Q: Which surface of the target does the binder cover?

A: It covers two helical stretches and adjoining loops, where hydrophobic side chains lie among charged ones. The target is a conjugal transfer TraD family protein from Gammaproteobacteria, and the binder is a nanobody.

Q: Here is the target sequence: MSKQGDVLEGNDKSRKPRSEKTIKQKIASAQMRLNRLKTKEKSLSKSAETRLKIILGAEVAKAVGCKVEDVDKEFVLGILIHFKNLGADDKARFKLRGKRFLDELIGRQ

And the starting nanobody: QLQLVESGGGLVQAGGSMRLSCAASRNTSIELVGWHRQAPGKQRELVAKILGRSTDYADSVKGRFTISRDNTKNTVYLQMNSLKVEDTAVYYCAAFDFDTRQRYWGQGTQVTVSS

The two are predicted to dock like this:
Amino acid sequence: MSKQGDVLEGNDKSRKPRSEKTIKQKIASAQMRLNRLKTKEKSLSKSAETRLKIILGAEVAKAVGCKVEDVDKEFVLGILIHFKNLGADDKARFKLRGKRFLDELIGRQ
Amino acid sequence: QLQLVESGGGLVQAGGSMRLSCAASRNTSIELVGWHRQAPGKQRELVAKILGRSTDYADSVKGRFTISRDNTKNTVYLQMNSLKVEDTAVYYCAAFDFDTRQRYWGQGTQVTVSS
């Protein structure tokens, strides 16, 4: 008795899926993707904000010459509040000191 | 351990443009980054600096060079336009890591501007 050796080429499904449901499914999928992207954007923005806060804390601690946990926050905030409304010439002078400090950190002589 | 890898250098004609890249290999902190250059027989000089969104430039490159950062790629760029022969130098990036309180240097990339 011989074995069958044919390879079938039959199509299994003949239902017609393309209809209003297909278009509605594409719309729903696009809306879901948009929502995921909006959620991801919000999460990235929050993460970026937190990183900026951490870095600012490290910059202040370096400038005052101690570990972050050892920063005298009342003193530092008192200085910042006291000088909050400096005139333009004074602000420029202090900003120059900050620029020099940062330049030295990245290797300027 | 922050490691910096520079790329993008090469030969360019005067008046041309070139972009250098400084990619950090670990740690996402590239908050304070500077580009230095050293021409033969000259002292190394700081030409551009970025801190957060704040940028600063040496007078010799203002208006021609732009420093920028892409935090998603952990990379800092130096876009150099209107290049002059006197811009010929080895360019180095440096970063200061506020957590380790150490400065890190790249290996340098040669930029040669021919007339």

How are replacements in the nanobody judged?

A: Every structure and outcome here comes from computational prediction, with nothing measured in a lab. Each step is compared with the baseline, meaning the best design so far. Residues are numbered sequentially along each chain, not by an antibody scheme.

Q: What does Arg103→Phe do in the binder's CDR3 loop?

A: The arginine hydrogen-bonds to the backbone of target Glu104 and Leu105 and rests against Ile106 and Gly107. With phenylalanine, the modelled interface deteriorates sharply. The binder can no longer be placed reliably, perhaps because a rigid, nonpolar ring suits these polar backbone groups poorly.

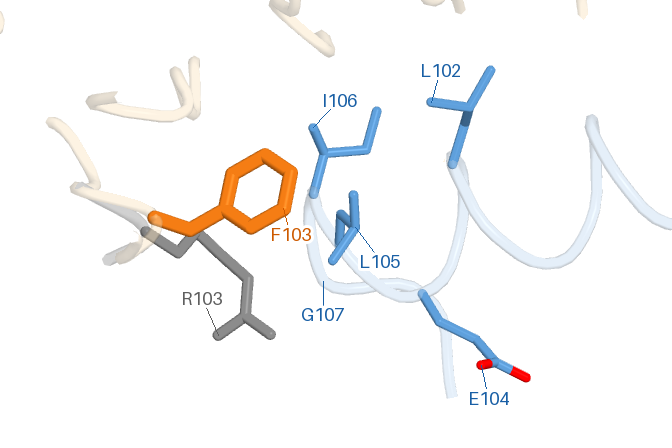
Arg103→Phe is overlaid on the baseline pose, with the old side chain gray, the new one orange and target Leu102 and Glu104 through Gly107 blue. In every panel, a dashed line is a polar contact in that particular model; the text goes by what most predictions agree on, which may be fewer bonds.

Q: What about Asp56→Tyr in CDR2?

A: The aspartate only grazes target Lys99. Replacing it is expected to hurt badly, and no dependable arrangement of the complex emerges. Lost attraction to the lysine or the added bulk may contribute, but so faint a contact does not explain so large an effect.

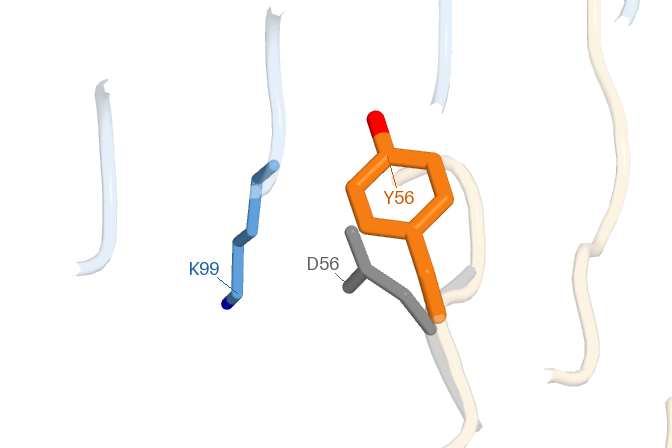
Asp56→Tyr is superimposed on the baseline pose beside target Lys99.

Q: How does Phe96→Leu in CDR3 fare?

A: The ring lies against target Leu105. The modelled interface deteriorates greatly with leucine, leaving the binder's position uncertain. Since both residues are hydrophobic, the ring's size and flat face probably matter.

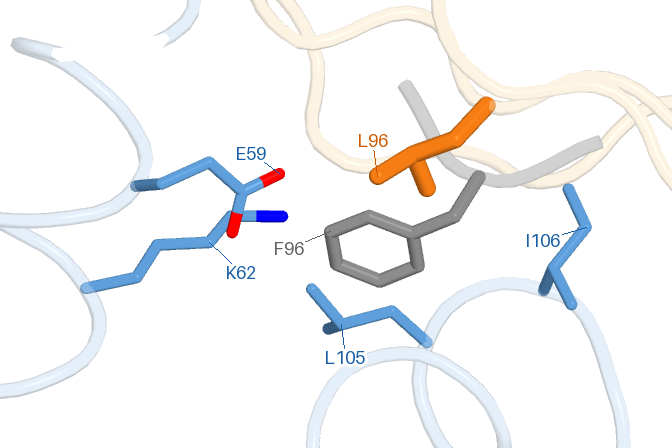
Phe96→Leu appears with target Glu59, Lys62, Leu105 and Ile106.

Q: And Thr28→Glu in CDR1?

A: The threonine makes marginal contact with target Arg51. This step is expected to hurt. Glutamate does settle against that arginine, and opposite charges ordinarily attract, so the contacts do not account for the loss.

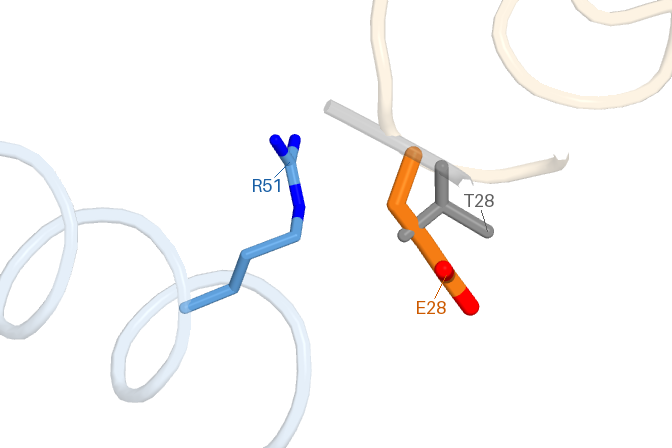
Thr28→Glu is shown next to target Arg51.

Q: What happens with Lys49→Trp in CDR2?

A: The lysine forms a salt bridge with target Asp103 and leans on Leu102 and Ile106. Tryptophan makes the modelled interface deteriorate severely, with no trustworthy placement. The likely cost is the positive charge facing that aspartate, possibly compounded by crowding.

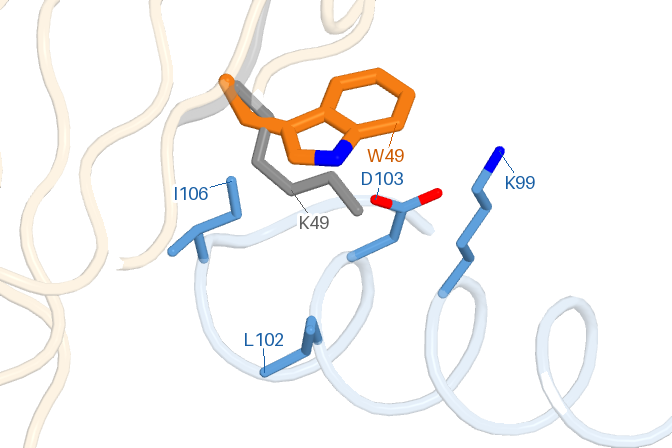
Lys49→Trp is laid onto the baseline pose with target Lys99, Leu102, Asp103 and Ile106.

Q: What comes of Asp99→Thr in CDR3?

A: The aspartate just brushes target Ala58. The modelled interface improves, and this becomes the baseline. Threonine lightly touches target Ile54 as well as Ala58. A neutral side chain with a methyl group plausibly suits those nonpolar neighbours better than a charged one does.

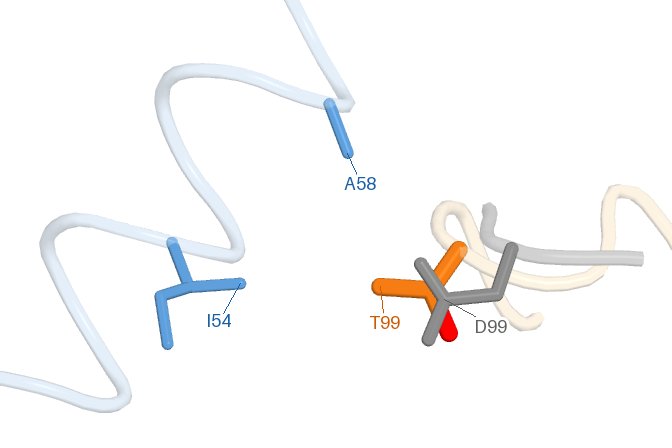
Asp99→Thr is drawn with target Ile54 and Ala58.

Q: On that baseline, what does Arg103→Ser do?

A: The binder's arginine still bonds to the backbone of target Glu104 and Leu105 and contacts Ile106 and Gly107. Serine is expected to hurt, so arginine stays. The short side chain only skims target Leu105 and Arg108, while binder Lys49 now lies near the like charge of target Lys99. Either the reduced contact or that repulsion could contribute.

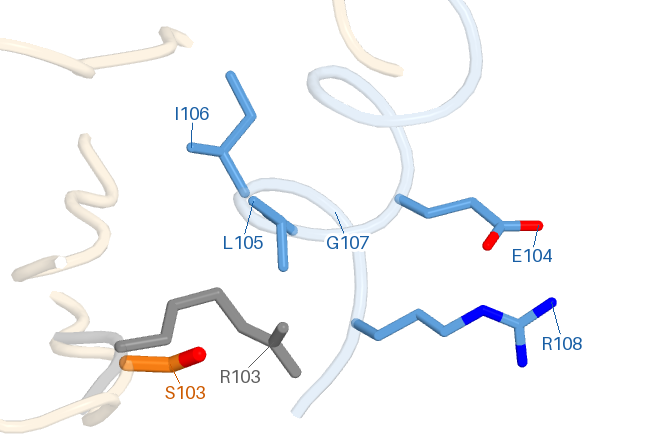
Arg103→Ser is shown along target Glu104 through Arg108.

Q: How about Leu51→Ile in CDR2?

A: The leucine sits against target Leu102. Isoleucine is expected to help, and it joins Thr99 in the baseline. It meets the same target leucine, so the contacts offer no clear explanation, though branching nearer the backbone may give a better fit.

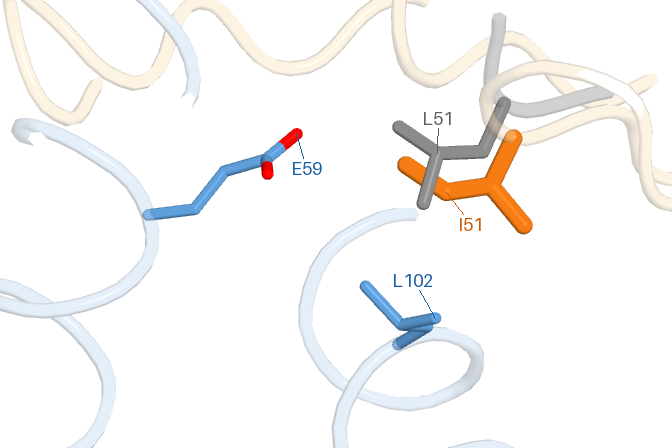
Leu51→Ile appears with target Glu59 and Leu102.

Q: With Ile51 in the binder, what is the effect of Arg103→Ser?

A: Here the arginine hydrogen-bonds only to the backbone of target Leu105, while still contacting Ile106 and Gly107. The modelled interface holds about level, and the baseline keeps arginine. Serine scarcely reaches target Leu105, and binder Leu46 loses contact with target Arg108. The arginine may be worth less without its bond to target Glu104, which would explain how one replacement can fare differently on two baselines.

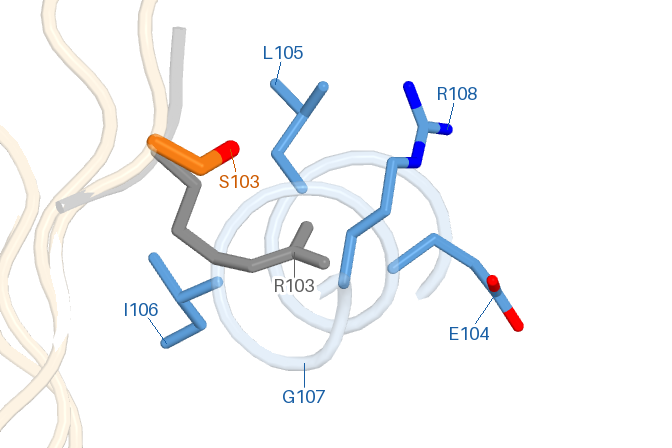
Arg103→Ser is drawn in the Ile51 binder, beside target Glu104 through Arg108.

Q: What follows from Phe98→Arg in CDR3?

A: This ring touches both target helices, at Ala58, Glu59 and Lys62 on one and Leu105 on the other. The modelled interface deteriorates steeply, and the binder has no convincing position. Arginine could in principle pair with the glutamate, but it probably cannot replace the ring's broad nonpolar surface.

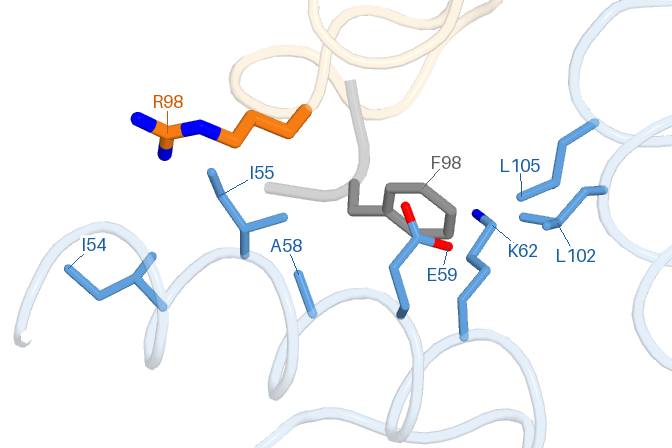
Phe98→Arg is shown among target residues including Ala58, Glu59, Lys62 and Leu105.

Q: And Leu32→Ile in CDR1?

A: The leucine nestles against target Leu102, Leu105 and Ile106. The replacement is expected to hurt a great deal, and the complex is too uncertain to assign new contacts. Size and hydrophobicity hardly change, which suggests that this position is sensitive to where the side chain branches.

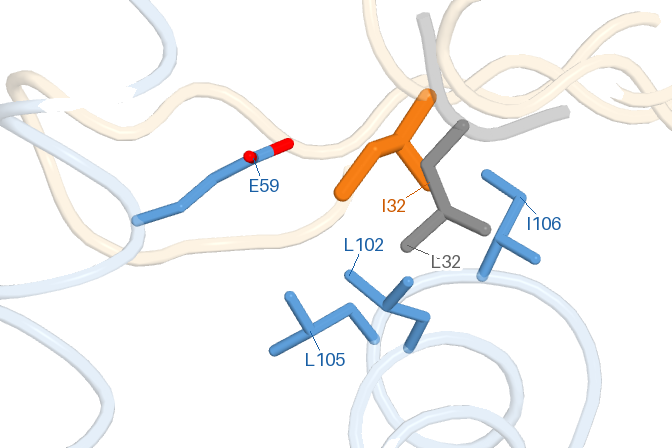
Leu32→Ile appears with target Glu59, Leu102, Leu105 and Ile106.

Q: What does Leu32→Tyr do at the same position?

A: The starting point is again leucine against target Leu102, Leu105 and Ile106. With tyrosine the modelled interface deteriorates drastically, and no reliable placement results. A long ring tipped with a hydroxyl may be too large or too polar for this cluster.

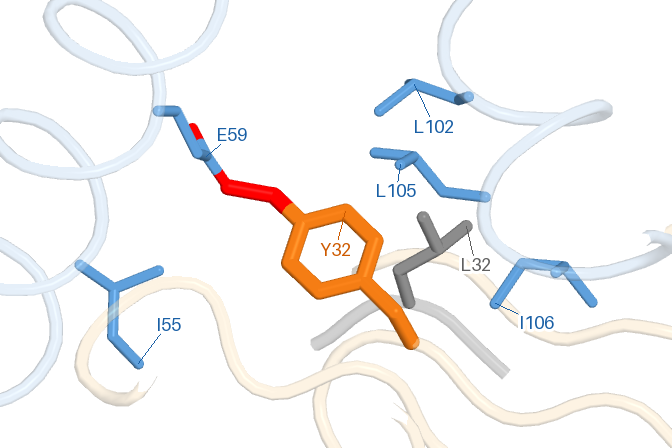
Leu32→Tyr is drawn with target Ile55, Glu59, Leu102, Leu105 and Ile106.

Q: How does Phe98→Val turn out?

A: The phenylalanine spans target Ala58, Glu59, Lys62 and Leu105. Valine is expected to hurt severely, leaving the binding geometry unresolved. It is nonpolar but probably too short to reach both helices. Taken with the arginine result, this points to a need for both bulk and hydrophobic character.

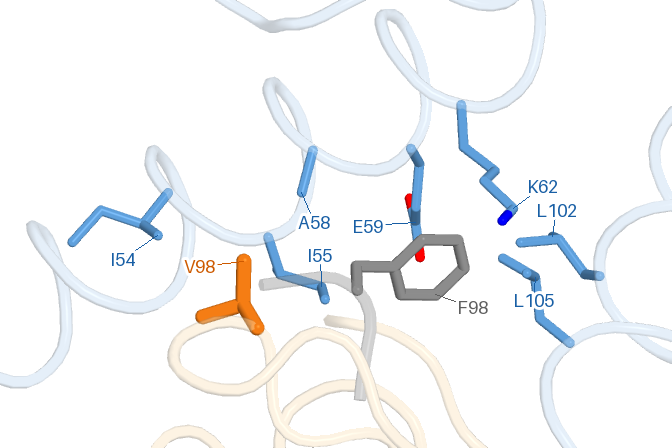
Phe98→Val is shown with nearby target residues, including Ala58, Glu59, Lys62 and Leu105.

Q: What about Glu31→Asp in CDR1?

A: The glutamate contacts target Ile55 and Glu59, putting two negative charges close together. The modelled interface improves, and Asp31 is carried forward. Aspartate still touches target Ile55 and remains near Glu59, but no longer presses against it. Elsewhere, binder Thr28 gains a backbone hydrogen bond with target Arg51, and binder Leu46 loses contact with target Asp103. The shorter side chain may ease crowding and repulsion.

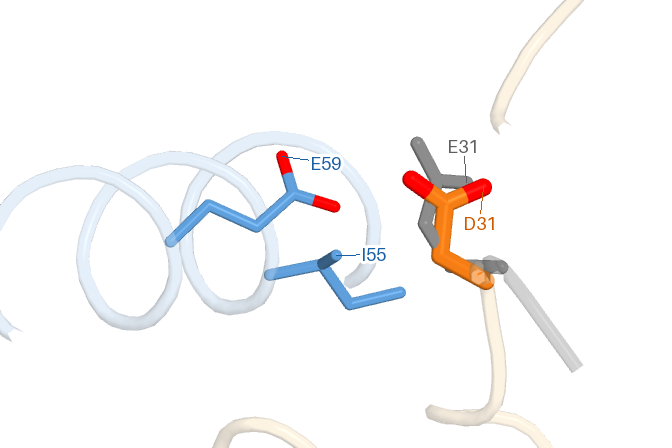
Glu31→Asp appears beside target Ile55 and Glu59.

Q: What is the result of Ile51→Val?

A: The isoleucine rests on target Leu102. Valine is expected to make little difference, so Ile51 stays. Valine keeps that contact, although the backbone bond between binder Thr28 and target Arg51 disappears. Both side chains branch at the beta carbon, which fits the idea that this shape suits the position better than leucine's.

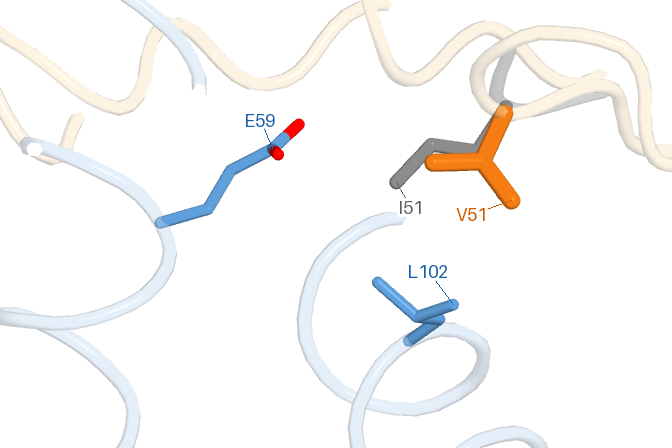
Ile51→Val is drawn with target Glu59 and Leu102.

Q: And Lys49→Leu?

A: In this baseline, the lysine's contact is its salt bridge with target Asp103. The modelled interface deteriorates heavily, and the binder's placement becomes doubtful. Leucine is much smaller than tryptophan yet also fares badly, so the lost charge is a likelier common cause than bulk.

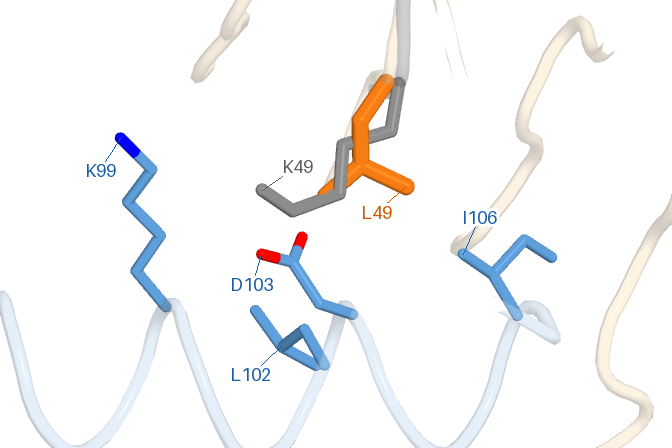
Lys49→Leu is overlaid on the baseline pose with target Lys99, Leu102, Asp103 and Ile106.

Q: What happens with Leu32→Glu?

A: The leucine now lies against target Leu102 and Ile106. Glutamate is expected to hurt greatly, and the prediction settles on no credible complex. Burying a charge against nonpolar side chains is generally costly, and glutamate also lacks the leucine shape that this position seems to prefer.

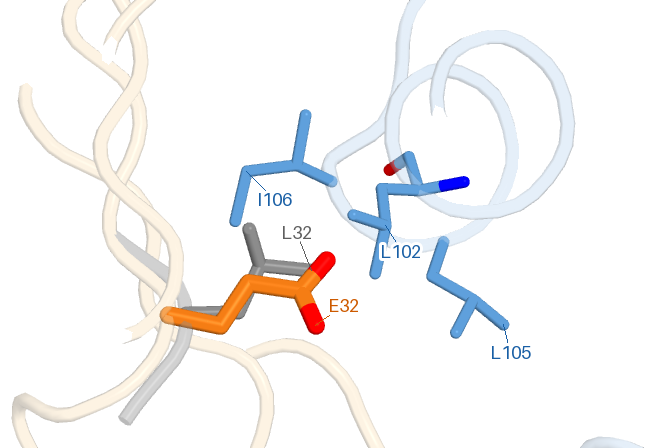
Leu32→Glu is shown with target Leu102, Leu105 and Ile106.

Q: How does Asp31→Ser compare with the baseline?

A: The aspartate touches target Ile55 and sits near the like charge of Glu59. The modelled interface is about as good with serine, and Asp31 is retained. Serine hydrogen-bonds to target Glu59, but the packing against Ile55 goes, as does binder Thr28's backbone bond with target Arg51. The gains and losses may cancel.

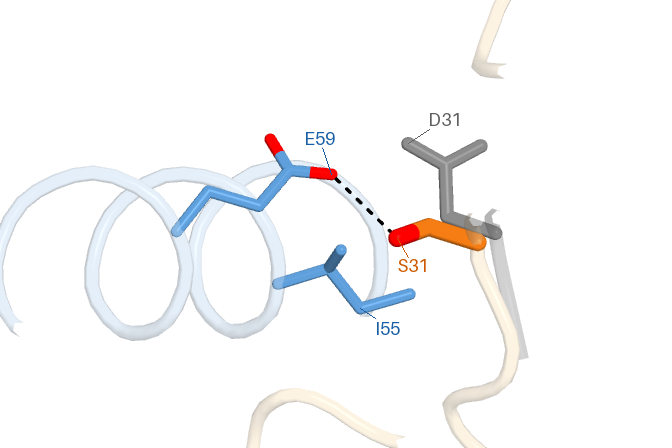
Asp31→Ser appears next to target Ile55 and Glu59.

Q: Which design is best overall?

A: It is the one carrying Glu31→Asp + Leu51→Ile + Asp99→Thr. Its modelled interface improves greatly on the starting one, though the prediction is only moderately confident.

Its sequence is: QLQLVESGGGLVQAGGSMRLSCAASRNTSIDLVGWHRQAPGKQRELVAKIIGRSTDYADSVKGRFTISRDNTKNTVYLQMNSLKVEDTAVYYCAAFDFTTRQRYWGQGTQVTVSS

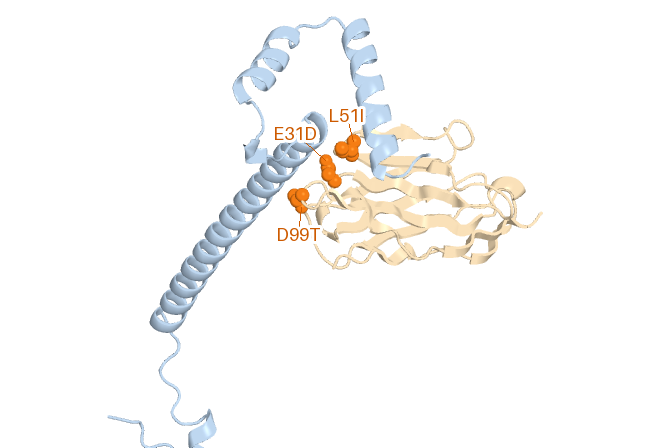
The whole final complex shows the target in pale blue and the binder in pale orange, with side chains that differ from the start as orange spheres.

Q: What does this target want from a binder?

A: The predictions favor a closely fitted hydrophobic centre. Binder Leu32 meets target Leu102 and Ile106, while binder Phe96 and Phe98 both lie against target Lys62 and Leu105. Beside these, they favor a positive charge at binder position 49, facing target Asp103, and aspartate at binder position 56, which forms a salt bridge with target Lys99 in the final model.

Binder Arg103 bonds to the target backbone, though its advantage over serine depends on the baseline. Binder His36 and Arg101 bond to the backbone of target Ile106 and Cys66 respectively, but no step tests them.

The predicted gains come from modest changes around that centre: a short polar residue, aspartate or serine, at binder position 31, isoleucine or valine at 51, and threonine in place of aspartate at 99. In the binder, the predictions argue against glutamate at 28, an aromatic ring at 56 or 103, a hydrophobic residue at 49, giving up the ring at 96 or 98, and replacing Leu32 even with something as similar as isoleucine.